The starting design was a 66-residue minibinder directed against a bacterial four helix bundle protein, and it sat with its first and third helices against a largely helical face of that target. All structures and effects on binding were computed from models of the complex, and none was measured.

Target sequence: MAVRKLESLDAWRVAQELAYQAYVLTLEQGLAKHFALIDQVRRASLSVPANIAEGYALGTTLQFLRCLKLALGSTVELKSHLAVLRRLPIRLDSDVNAVITLSDRVARMIIGLIRSLGCRPR

Starting design: EFDFDAEHFIEFLKLMAENTNNPDMRKEVQELIKRFEEAGESEDEESIRKLALEMAKFLRKFARRQ

Predicted starting complex, target first:
């Protein structure tokens, strides 16, 4: 349990950094006209740490697994929106590829937690 | 020792407060910053769970209103 607690806090911390970097990206002047994309990036990115934090706070393995699956879905959704954003003919100061790479890291951490928790009886 | 990383989240909250046009949301962010500043040094698991839940509720609310 202590190891999973520490891993959960690490996953949450990196997810928070992902959400921060994605939010900063949506403030770019080159994206200002893309209201729907900004909204979708913000919603997906903020949902990742929110789901991890809620699952951790609720205290049962089943609730945590459910929230982790939602967080993984939000991470994949975010990556999809970032892939669209990257293809736009716009100038950005932010490194979109770095944010995508960070999203992949978060997804791997979440998958690891799901596998660790999902292989055990509840 | 791993901390809840309240300082990093506080920086995120400050950025949101600077860039939101919703005054009710800005006020909620400022109140949340104070709570995280006061509890950011906590190592107690119950306190961490409470902060995590408050963060989750806020992030969902902010996402819906932006």
């Amino acid at each position: 349990m202590a190891v999973r607690k520490l891993e959960s806090l690490d996953a949450w911390r990196v997810a928070q950094e992902l959400a921060y970097q994605a939010y900063v990206l949506t403030l770019e002047q080159g994206l200002a006209k893309h209201f729907a994309l900004i909204d979708q990036v913000r919603r997906a990115s903020l949902s990742v740490p929110a789901n991890i934090a809620e699952g951790y706070a609720l205290g049962t393995t089943l609730q945590f697994l459910r929230c982790l699956k939602l967080a993984l879905g939000s991470t994949v959704e975010l990556k999809s929106h970032l892939a669209v954003l990257r293809r736009l003919p716009i100038r950005l100061d932010s490194d979109v590829n770095a944010v995508i790479t960070l999203s992949d890291r978060v997804a791997r951490m979440i998958i690891g937690l799901i596998r660790s928790l999902g292989c055990r009886p509840r | 020792e791993f901390d809840f990383d309240a300082e990093h989240f506080i920086e995120f909250l400050k950025l949101m407060a600077e860039n939101t046009n919703n005054p009710d949301m800005r006020k909620e962010v400022q109140e949340l910053i104070k709570r995280f500043e006061e509890a950011g040094e906590s190592e107690d698991e119950e306190s961490i769970r409470k902060l995590a839940l408050e963060m989750a509720k806020f992030l969902r609310k902010f996402a819906r209103r932006q």

From the binder's first helix, Phe2, Phe4 and Phe9 covered the target between Leu6 and Gln16. Binder Phe12 lay among target Ala19, Tyr20, Tyr23 and Leu46, while binder Leu15, Met16 and Asn19 extended the patch over target Tyr23 and Leu27. From the third helix, Ala52, Ala56 and Leu59 followed a strip of small target residues, Pro49, Ala50 and Ala53. Salt bridges joined binder Glu45 to target Lys5 and binder Arg60 to target Glu54. Each variant was compared with the parent sequence, meaning the best design up to that point.

The first variant, with glycine in place of Ala63, was predicted to bind about as strongly as the parent sequence. Near the end of the third helix, the alanine had rested against target Leu46 and made a backbone hydrogen bond to target Arg43. Glycine only grazed them, but binder Leu59 now reached Leu46, which may have compensated. Alanine was retained.

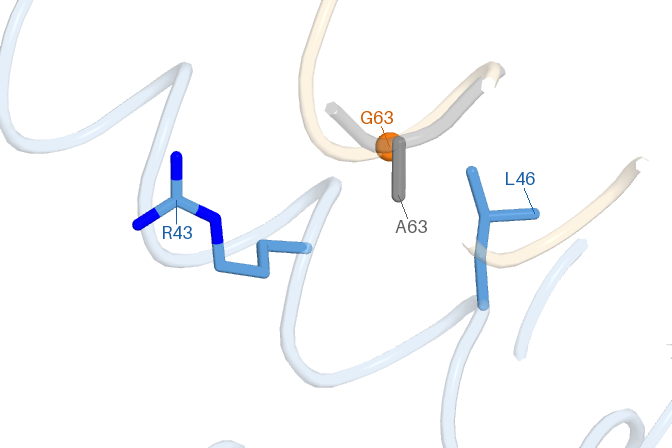
Glycine (orange) in place of Ala63 (gray), with target Arg43 and Leu46 in blue. Dashes in these pictures mark polar contacts in a single prediction; only those that persist from model to model count as bonds in the text.

Valine in place of Ile48 was neutral for predicted binding. Both side chains only skimmed target Tyr56 from the third helix, so the smaller one apparently had little contact to give up. The edit was not adopted.

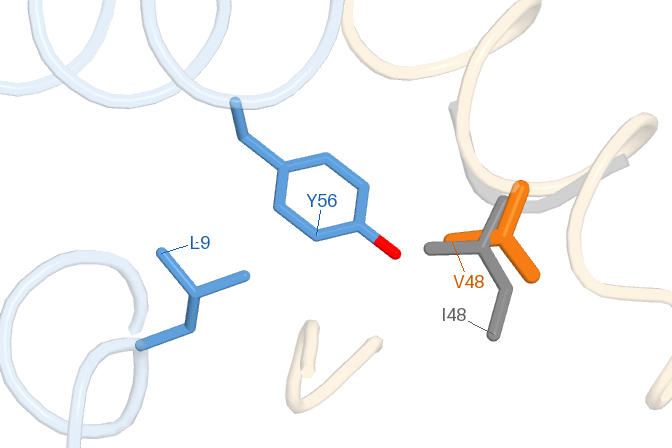
Valine in place of Ile48, with target Leu9 and Tyr56.

For isoleucine in place of Leu59, computed binding was greatly weakened relative to the parent sequence. Leucine had lain against target Pro49 and Ala50, whereas isoleucine met Leu46 and Ala50. Binder Phe2, Leu15 and Arg60 also lost their packing against target Leu9, Tyr20 and Ala50, respectively. Since the two side chains are equal in size, branching nearer the backbone probably disturbed the seating of the third helix.

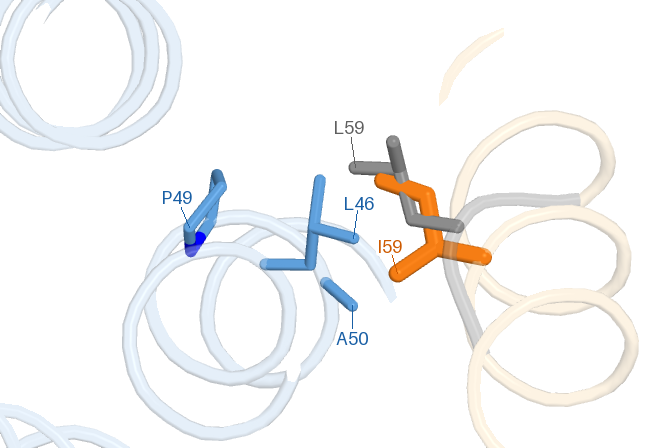
Isoleucine in place of Leu59, with target Leu46, Pro49 and Ala50.

The variant with leucine in place of Phe12 was expected to bind less strongly than the parent sequence. Leucine kept the contacts with target Ala19 and Tyr20 but not those with Tyr23 and Leu46, and other losses included that between binder Phe9 and target Gln16. The shorter side chain seemed unable to fill the hydrophobic site as the ring had.

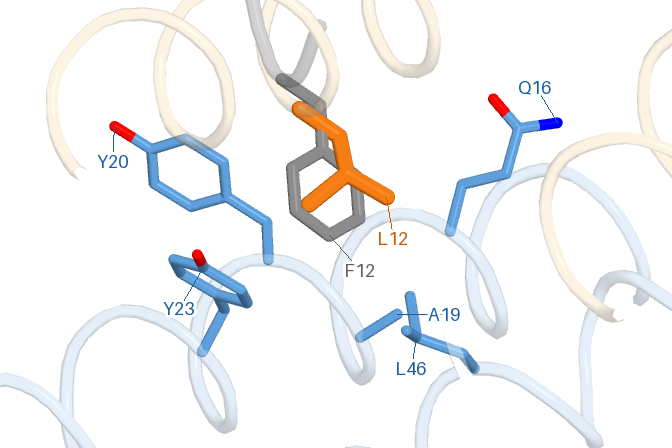
Leucine in place of Phe12, with target Ala19, Tyr20, Tyr23 and Leu46.

Glutamine in place of Leu59 counted as a loss for predicted binding. Glutamine formed a hydrogen bond with target Gln16 and leaned on target Leu46, but left Pro49 and Ala50, while binder Ala56 parted from target Glu54. The new polar bond apparently did not repay the lost nonpolar fit.

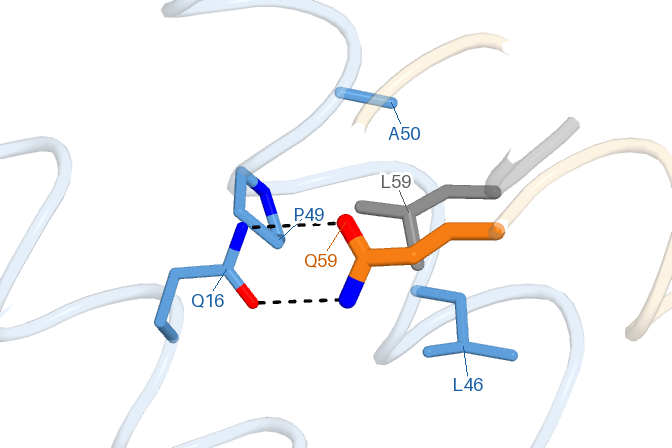
Glutamine in place of Leu59, with target Gln16, Leu46, Pro49 and Ala50.

With glutamate in place of Phe4, modelled binding improved, and this variant became the parent sequence. Near the start of the first helix, the phenylalanine had lain against target Trp12, whereas glutamate made no lasting contact with the target. Binder Asp5 gained a salt bridge to target Arg13, and binder Phe2 lost contact with target Leu9. The benefit was therefore probably indirect. Removing the ring may have let the helix settle differently, and an acidic residue generally suits the amino end of a helix.

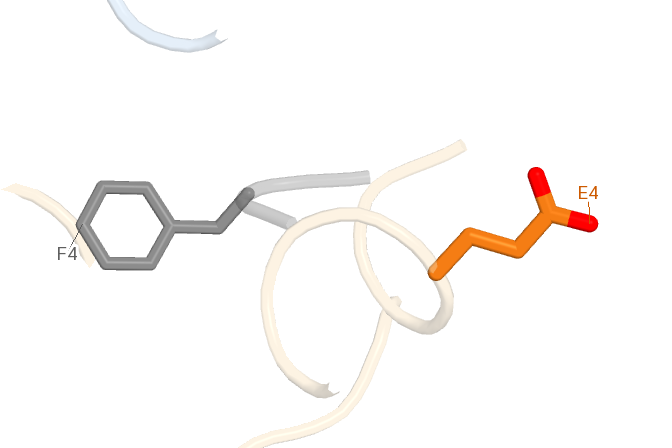
Glutamate in place of Phe4, with the earlier binder laid onto the new pose and no target residue near enough to be drawn.

A variant carrying arginine in place of Glu11 was predicted to bind about as well as the new parent sequence. This first-helix glutamate had only brushed target Tyr20, and arginine found no consistent partner. The position seemed too peripheral for a charge reversal to matter, and glutamate stayed.

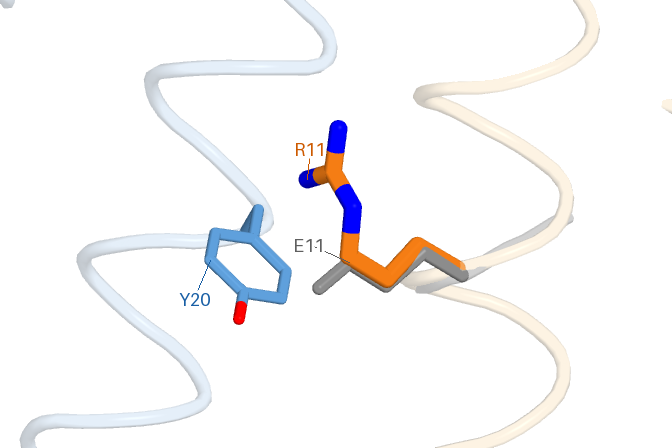
Arginine in place of Glu11, with target Tyr20.

Methionine in place of Phe9 was a large setback for predicted binding. In the parent sequence this first-helix ring contacted target Trp12 and Gln16, and methionine did the same, so the contacts did not explain the result. A flat, rigid ring may have filled the space or supported the binder's fold better than a flexible chain.

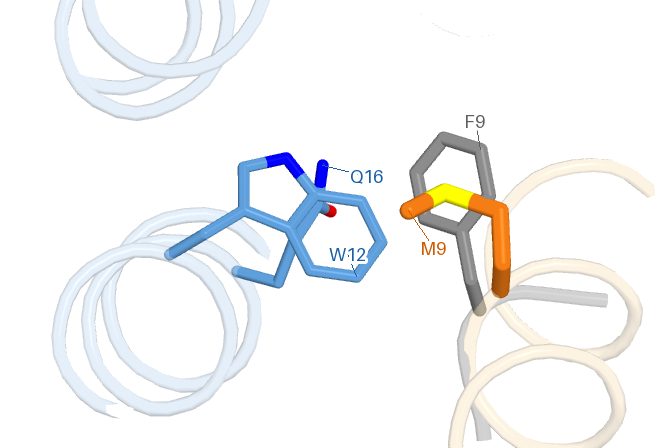
Methionine in place of Phe9, with target Trp12 and Gln16.

For methionine in place of Leu59, computed binding was weakened. Methionine preserved the contacts with target Pro49 and Ala50 and added Leu46, so lost contact could not account for the decline. As with isoleucine, hydrophobic character alone was insufficient, which suggested that the shape of leucine mattered.

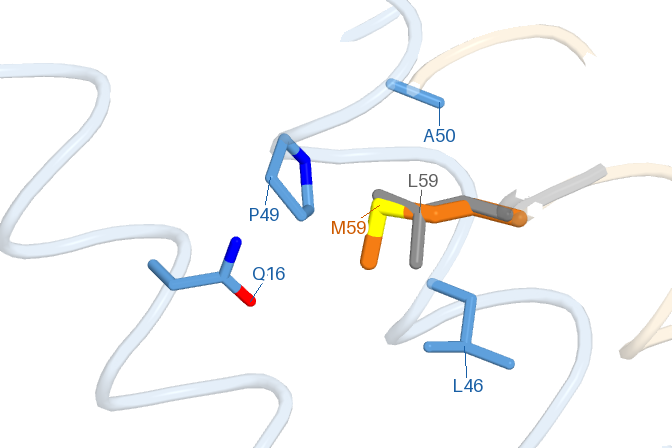
Methionine in place of Leu59, with target Gln16, Leu46, Pro49 and Ala50.

When leucine in place of Phe12 was assessed with Glu4 present, the variant was predicted to bind far less strongly than the parent sequence. Leucine now reached target Ala19, Tyr20 and Tyr23 but again missed Leu46, and binder Phe9 lost target Trp12. A new contact between binder Ala56 and target Ala53 evidently did not make up for the missing ring.

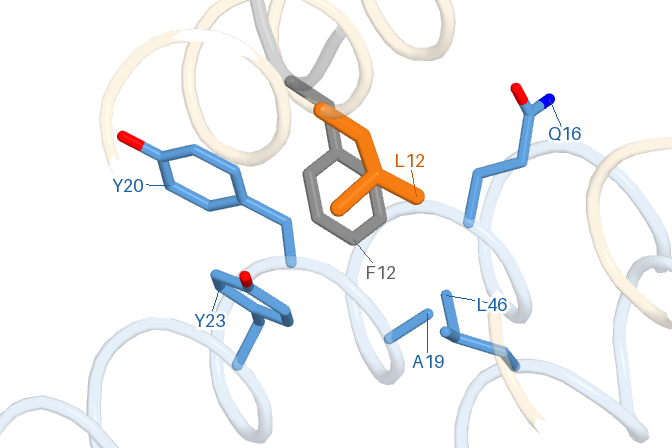
Leucine in place of Phe12, with target Gln16, Ala19, Tyr20, Tyr23 and Leu46.

Glycine in place of Ala63, also revisited with Glu4 present, was neutral for modelled binding and was not kept. The alanine's contacts with target Arg43 and Leu46 became marginal, and binder Gln66 lost its hydrogen bond to target Arg42. Binder Leu59 again picked up target Leu46, possibly standing in for the missing methyl group.

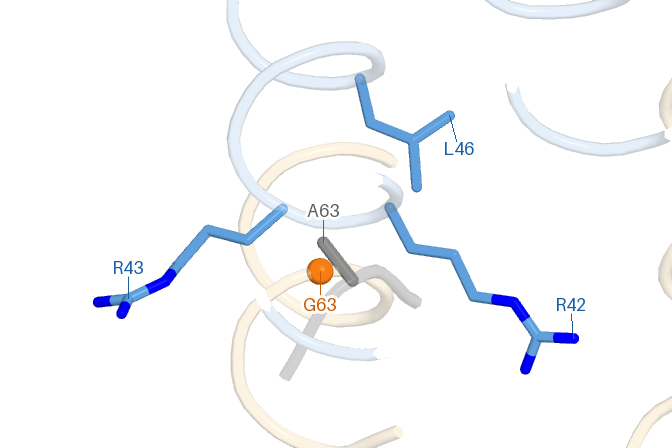
Glycine in place of Ala63, with target Arg42, Arg43 and Leu46.

With tryptophan in place of Leu59, predicted binding fell far below that of the parent sequence. Tryptophan kept target Pro49 and Ala50, added Leu46 and Gln16, and formed a hydrogen bond with the latter. However, binder Phe9, Arg60 and Ala63 lost their packing against target Trp12, Ala50 and Leu46, respectively. The bulky indole may have gained its own contacts by wedging the surrounding surfaces apart.

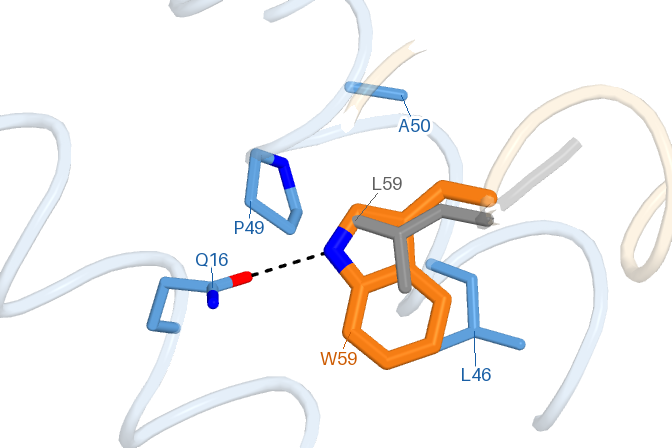
Tryptophan in place of Leu59, with target Gln16, Leu46, Pro49 and Ala50.

The variant with isoleucine in place of Asp5 was predicted to bind more strongly, and it became the parent sequence, carrying both Glu4 and Ile5. Aspartate had lain against target Arg13 and formed a salt bridge with it. Isoleucine gave up the charge pair, nestled among target Leu9, Trp12 and Arg13, and made a backbone hydrogen bond to target Gln16. Binder Phe2 gained target Trp12, and binder His8 gained packing and a hydrogen bond with target Gln16, although binder Phe9 and Leu15 lost target Trp12 and Leu27, respectively. A nonpolar side chain probably suited this patch, where a leucine, an indole and the aliphatic stem of an arginine offered hydrophobic surface to bury.

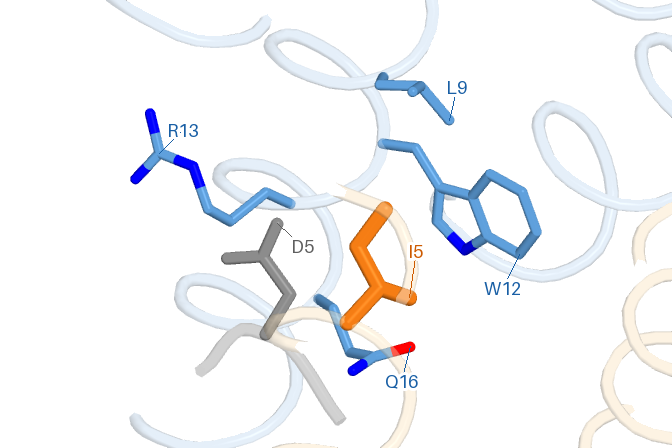
Isoleucine in place of Asp5, with target Leu9, Trp12, Arg13 and Gln16.

Aspartate in place of Glu1 made no clear difference to predicted binding. The glutamate at the binder's amino terminus had no persistent target contact, and aspartate only grazed target Leu9. Binder Glu4 came against target Arg13 and binder Glu11 formed a hydrogen bond with target Tyr20, but these additions brought no evident benefit, and the edit was dropped.

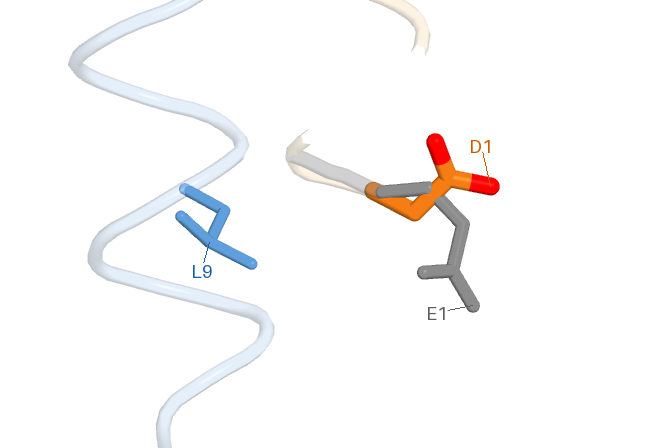
Aspartate in place of Glu1, with target Leu9.

For arginine in place of Glu11, now with Ile5 present, computed binding was essentially unchanged. Glutamate had rested on target Tyr20, whereas arginine formed a salt bridge with target Glu17. Binder Glu4 also paired with target Arg13 and binder Leu15 regained target Leu27, while binder Phe9 lost target Gln16. Exposed salt bridges compete with water, which may explain the lack of a net gain. The parent sequence stood.

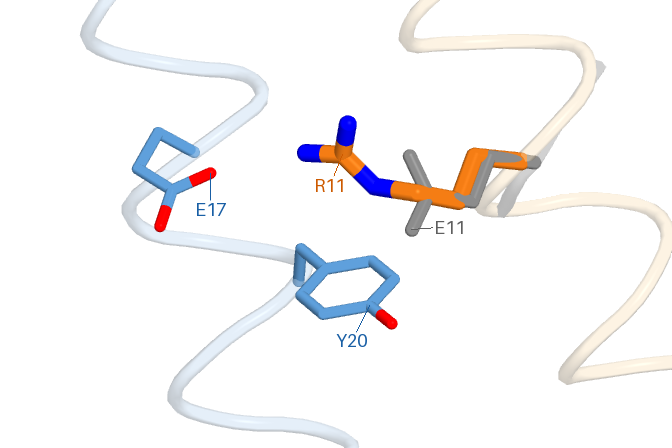
Arginine in place of Glu11, with target Glu17 and Tyr20.

A variant with leucine in place of Met16 was expected to bind less strongly than the parent sequence. Both residues contacted target Tyr23 from the first helix. Although binder Glu4 gained a salt bridge to target Arg13, binder His8 lost its hydrogen bond to target Gln16, and binder Phe12 lost target Ala19. The branched side chain may have shifted the helix at the expense of these neighbors.

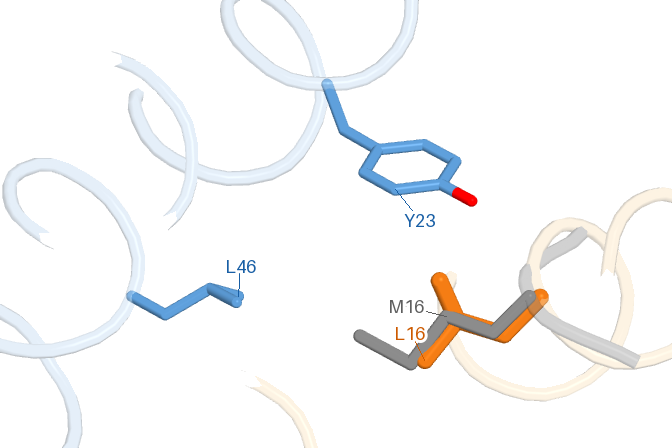
Leucine in place of Met16, with target Tyr23 and Leu46.

Arginine in place of Phe12 was a heavy loss for predicted binding. Arginine kept target Tyr20 and formed a salt bridge with target Glu17, but abandoned Ala19, Tyr23 and Leu46. Target Trp12 exchanged binder Phe2 and Ile5 for binder Phe9 and Phe36, and the backbone hydrogen bond between Ile5 and target Gln16 disappeared. A charged group seemed poorly suited to the hydrophobic site, with effects that spread along the helix.

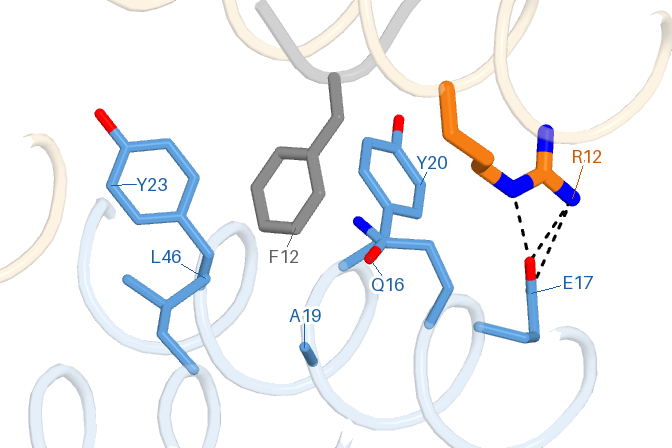
Arginine in place of Phe12, with target Glu17, Ala19, Tyr20, Tyr23 and Leu46.

With phenylalanine in place of Arg60, modelled binding stayed about level with the parent sequence. This third-helix arginine had touched target Ala50, with a hydrogen bond to target Asn51 and a salt bridge to target Glu54. The ring instead lay across target Ser47, Ala50 and Asn51, while binder Arg49 and Ala56 gained target Tyr56 and Ala53, respectively. Added packing apparently balanced the lost polar bonds, and the edit was not carried forward.

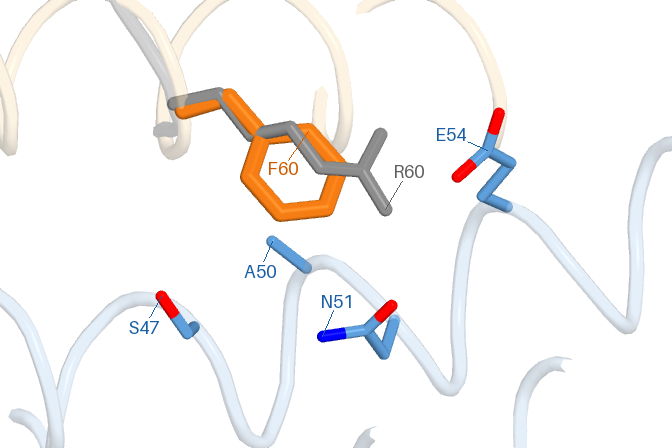
Phenylalanine in place of Arg60, with target Ser47, Ala50, Asn51 and Glu54.

Assessed with both Glu4 and Ile5 present, the variant with leucine in place of Phe12 was predicted to bind far less strongly. Of the ring's target partners, leucine held only Tyr20. Binder Glu4 and His8 came against target Arg13, but His8 lost its hydrogen bonds to target Gln16 and Glu17. This suggested that the ring both filled its own site and helped to position the first helix.

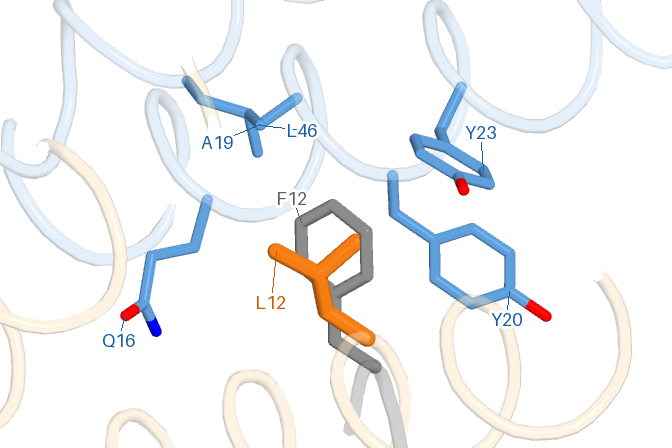
Leucine in place of Phe12, shown with target Gln16, Ala19, Tyr20, Tyr23 and Leu46.

The best design overall carried glutamate in place of Phe4 and isoleucine in place of Asp5. Its predicted binding was far better than that of the starting design, and its interface was modelled with confidence.

Final design: EFDEIAEHFIEFLKLMAENTNNPDMRKEVQELIKRFEEAGESEDEESIRKLALEMAKFLRKFARRQ

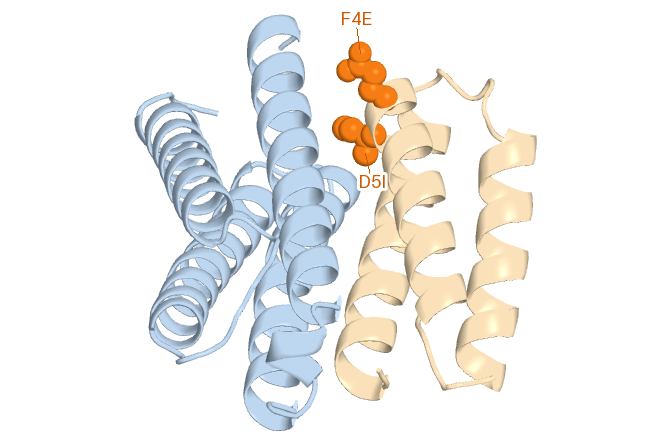
The final complex, with the target in pale blue, the binder in pale orange, and binder Glu4 and Ile5 as orange spheres.

Taken together, the predictions favored a binder that laid closely fitted hydrophobic side chains along the target from its first and third helices. Position 12 called for phenylalanine spanning target Ala19, Tyr20, Tyr23 and Leu46, since leucine fared worse in every background and arginine far worse. Position 59 called for leucine against target Pro49 and Ala50, where isoleucine, glutamine, methionine and tryptophan all fell short. Phenylalanine was preferred to methionine at position 9, beside target Gln16, and methionine to leucine at position 16, beside target Tyr23. The computed gains came early in the first helix, from glutamate rather than phenylalanine at position 4 and from isoleucine at position 5, facing target Leu9, Trp12 and Arg13.

Binder positions 1, 11, 48, 60 and 63 tolerated the edits tried without benefiting from them. The predictions argued against shrinking, enlarging or reshaping the central hydrophobic side chains, and against trading their fit for a new hydrogen bond or salt bridge.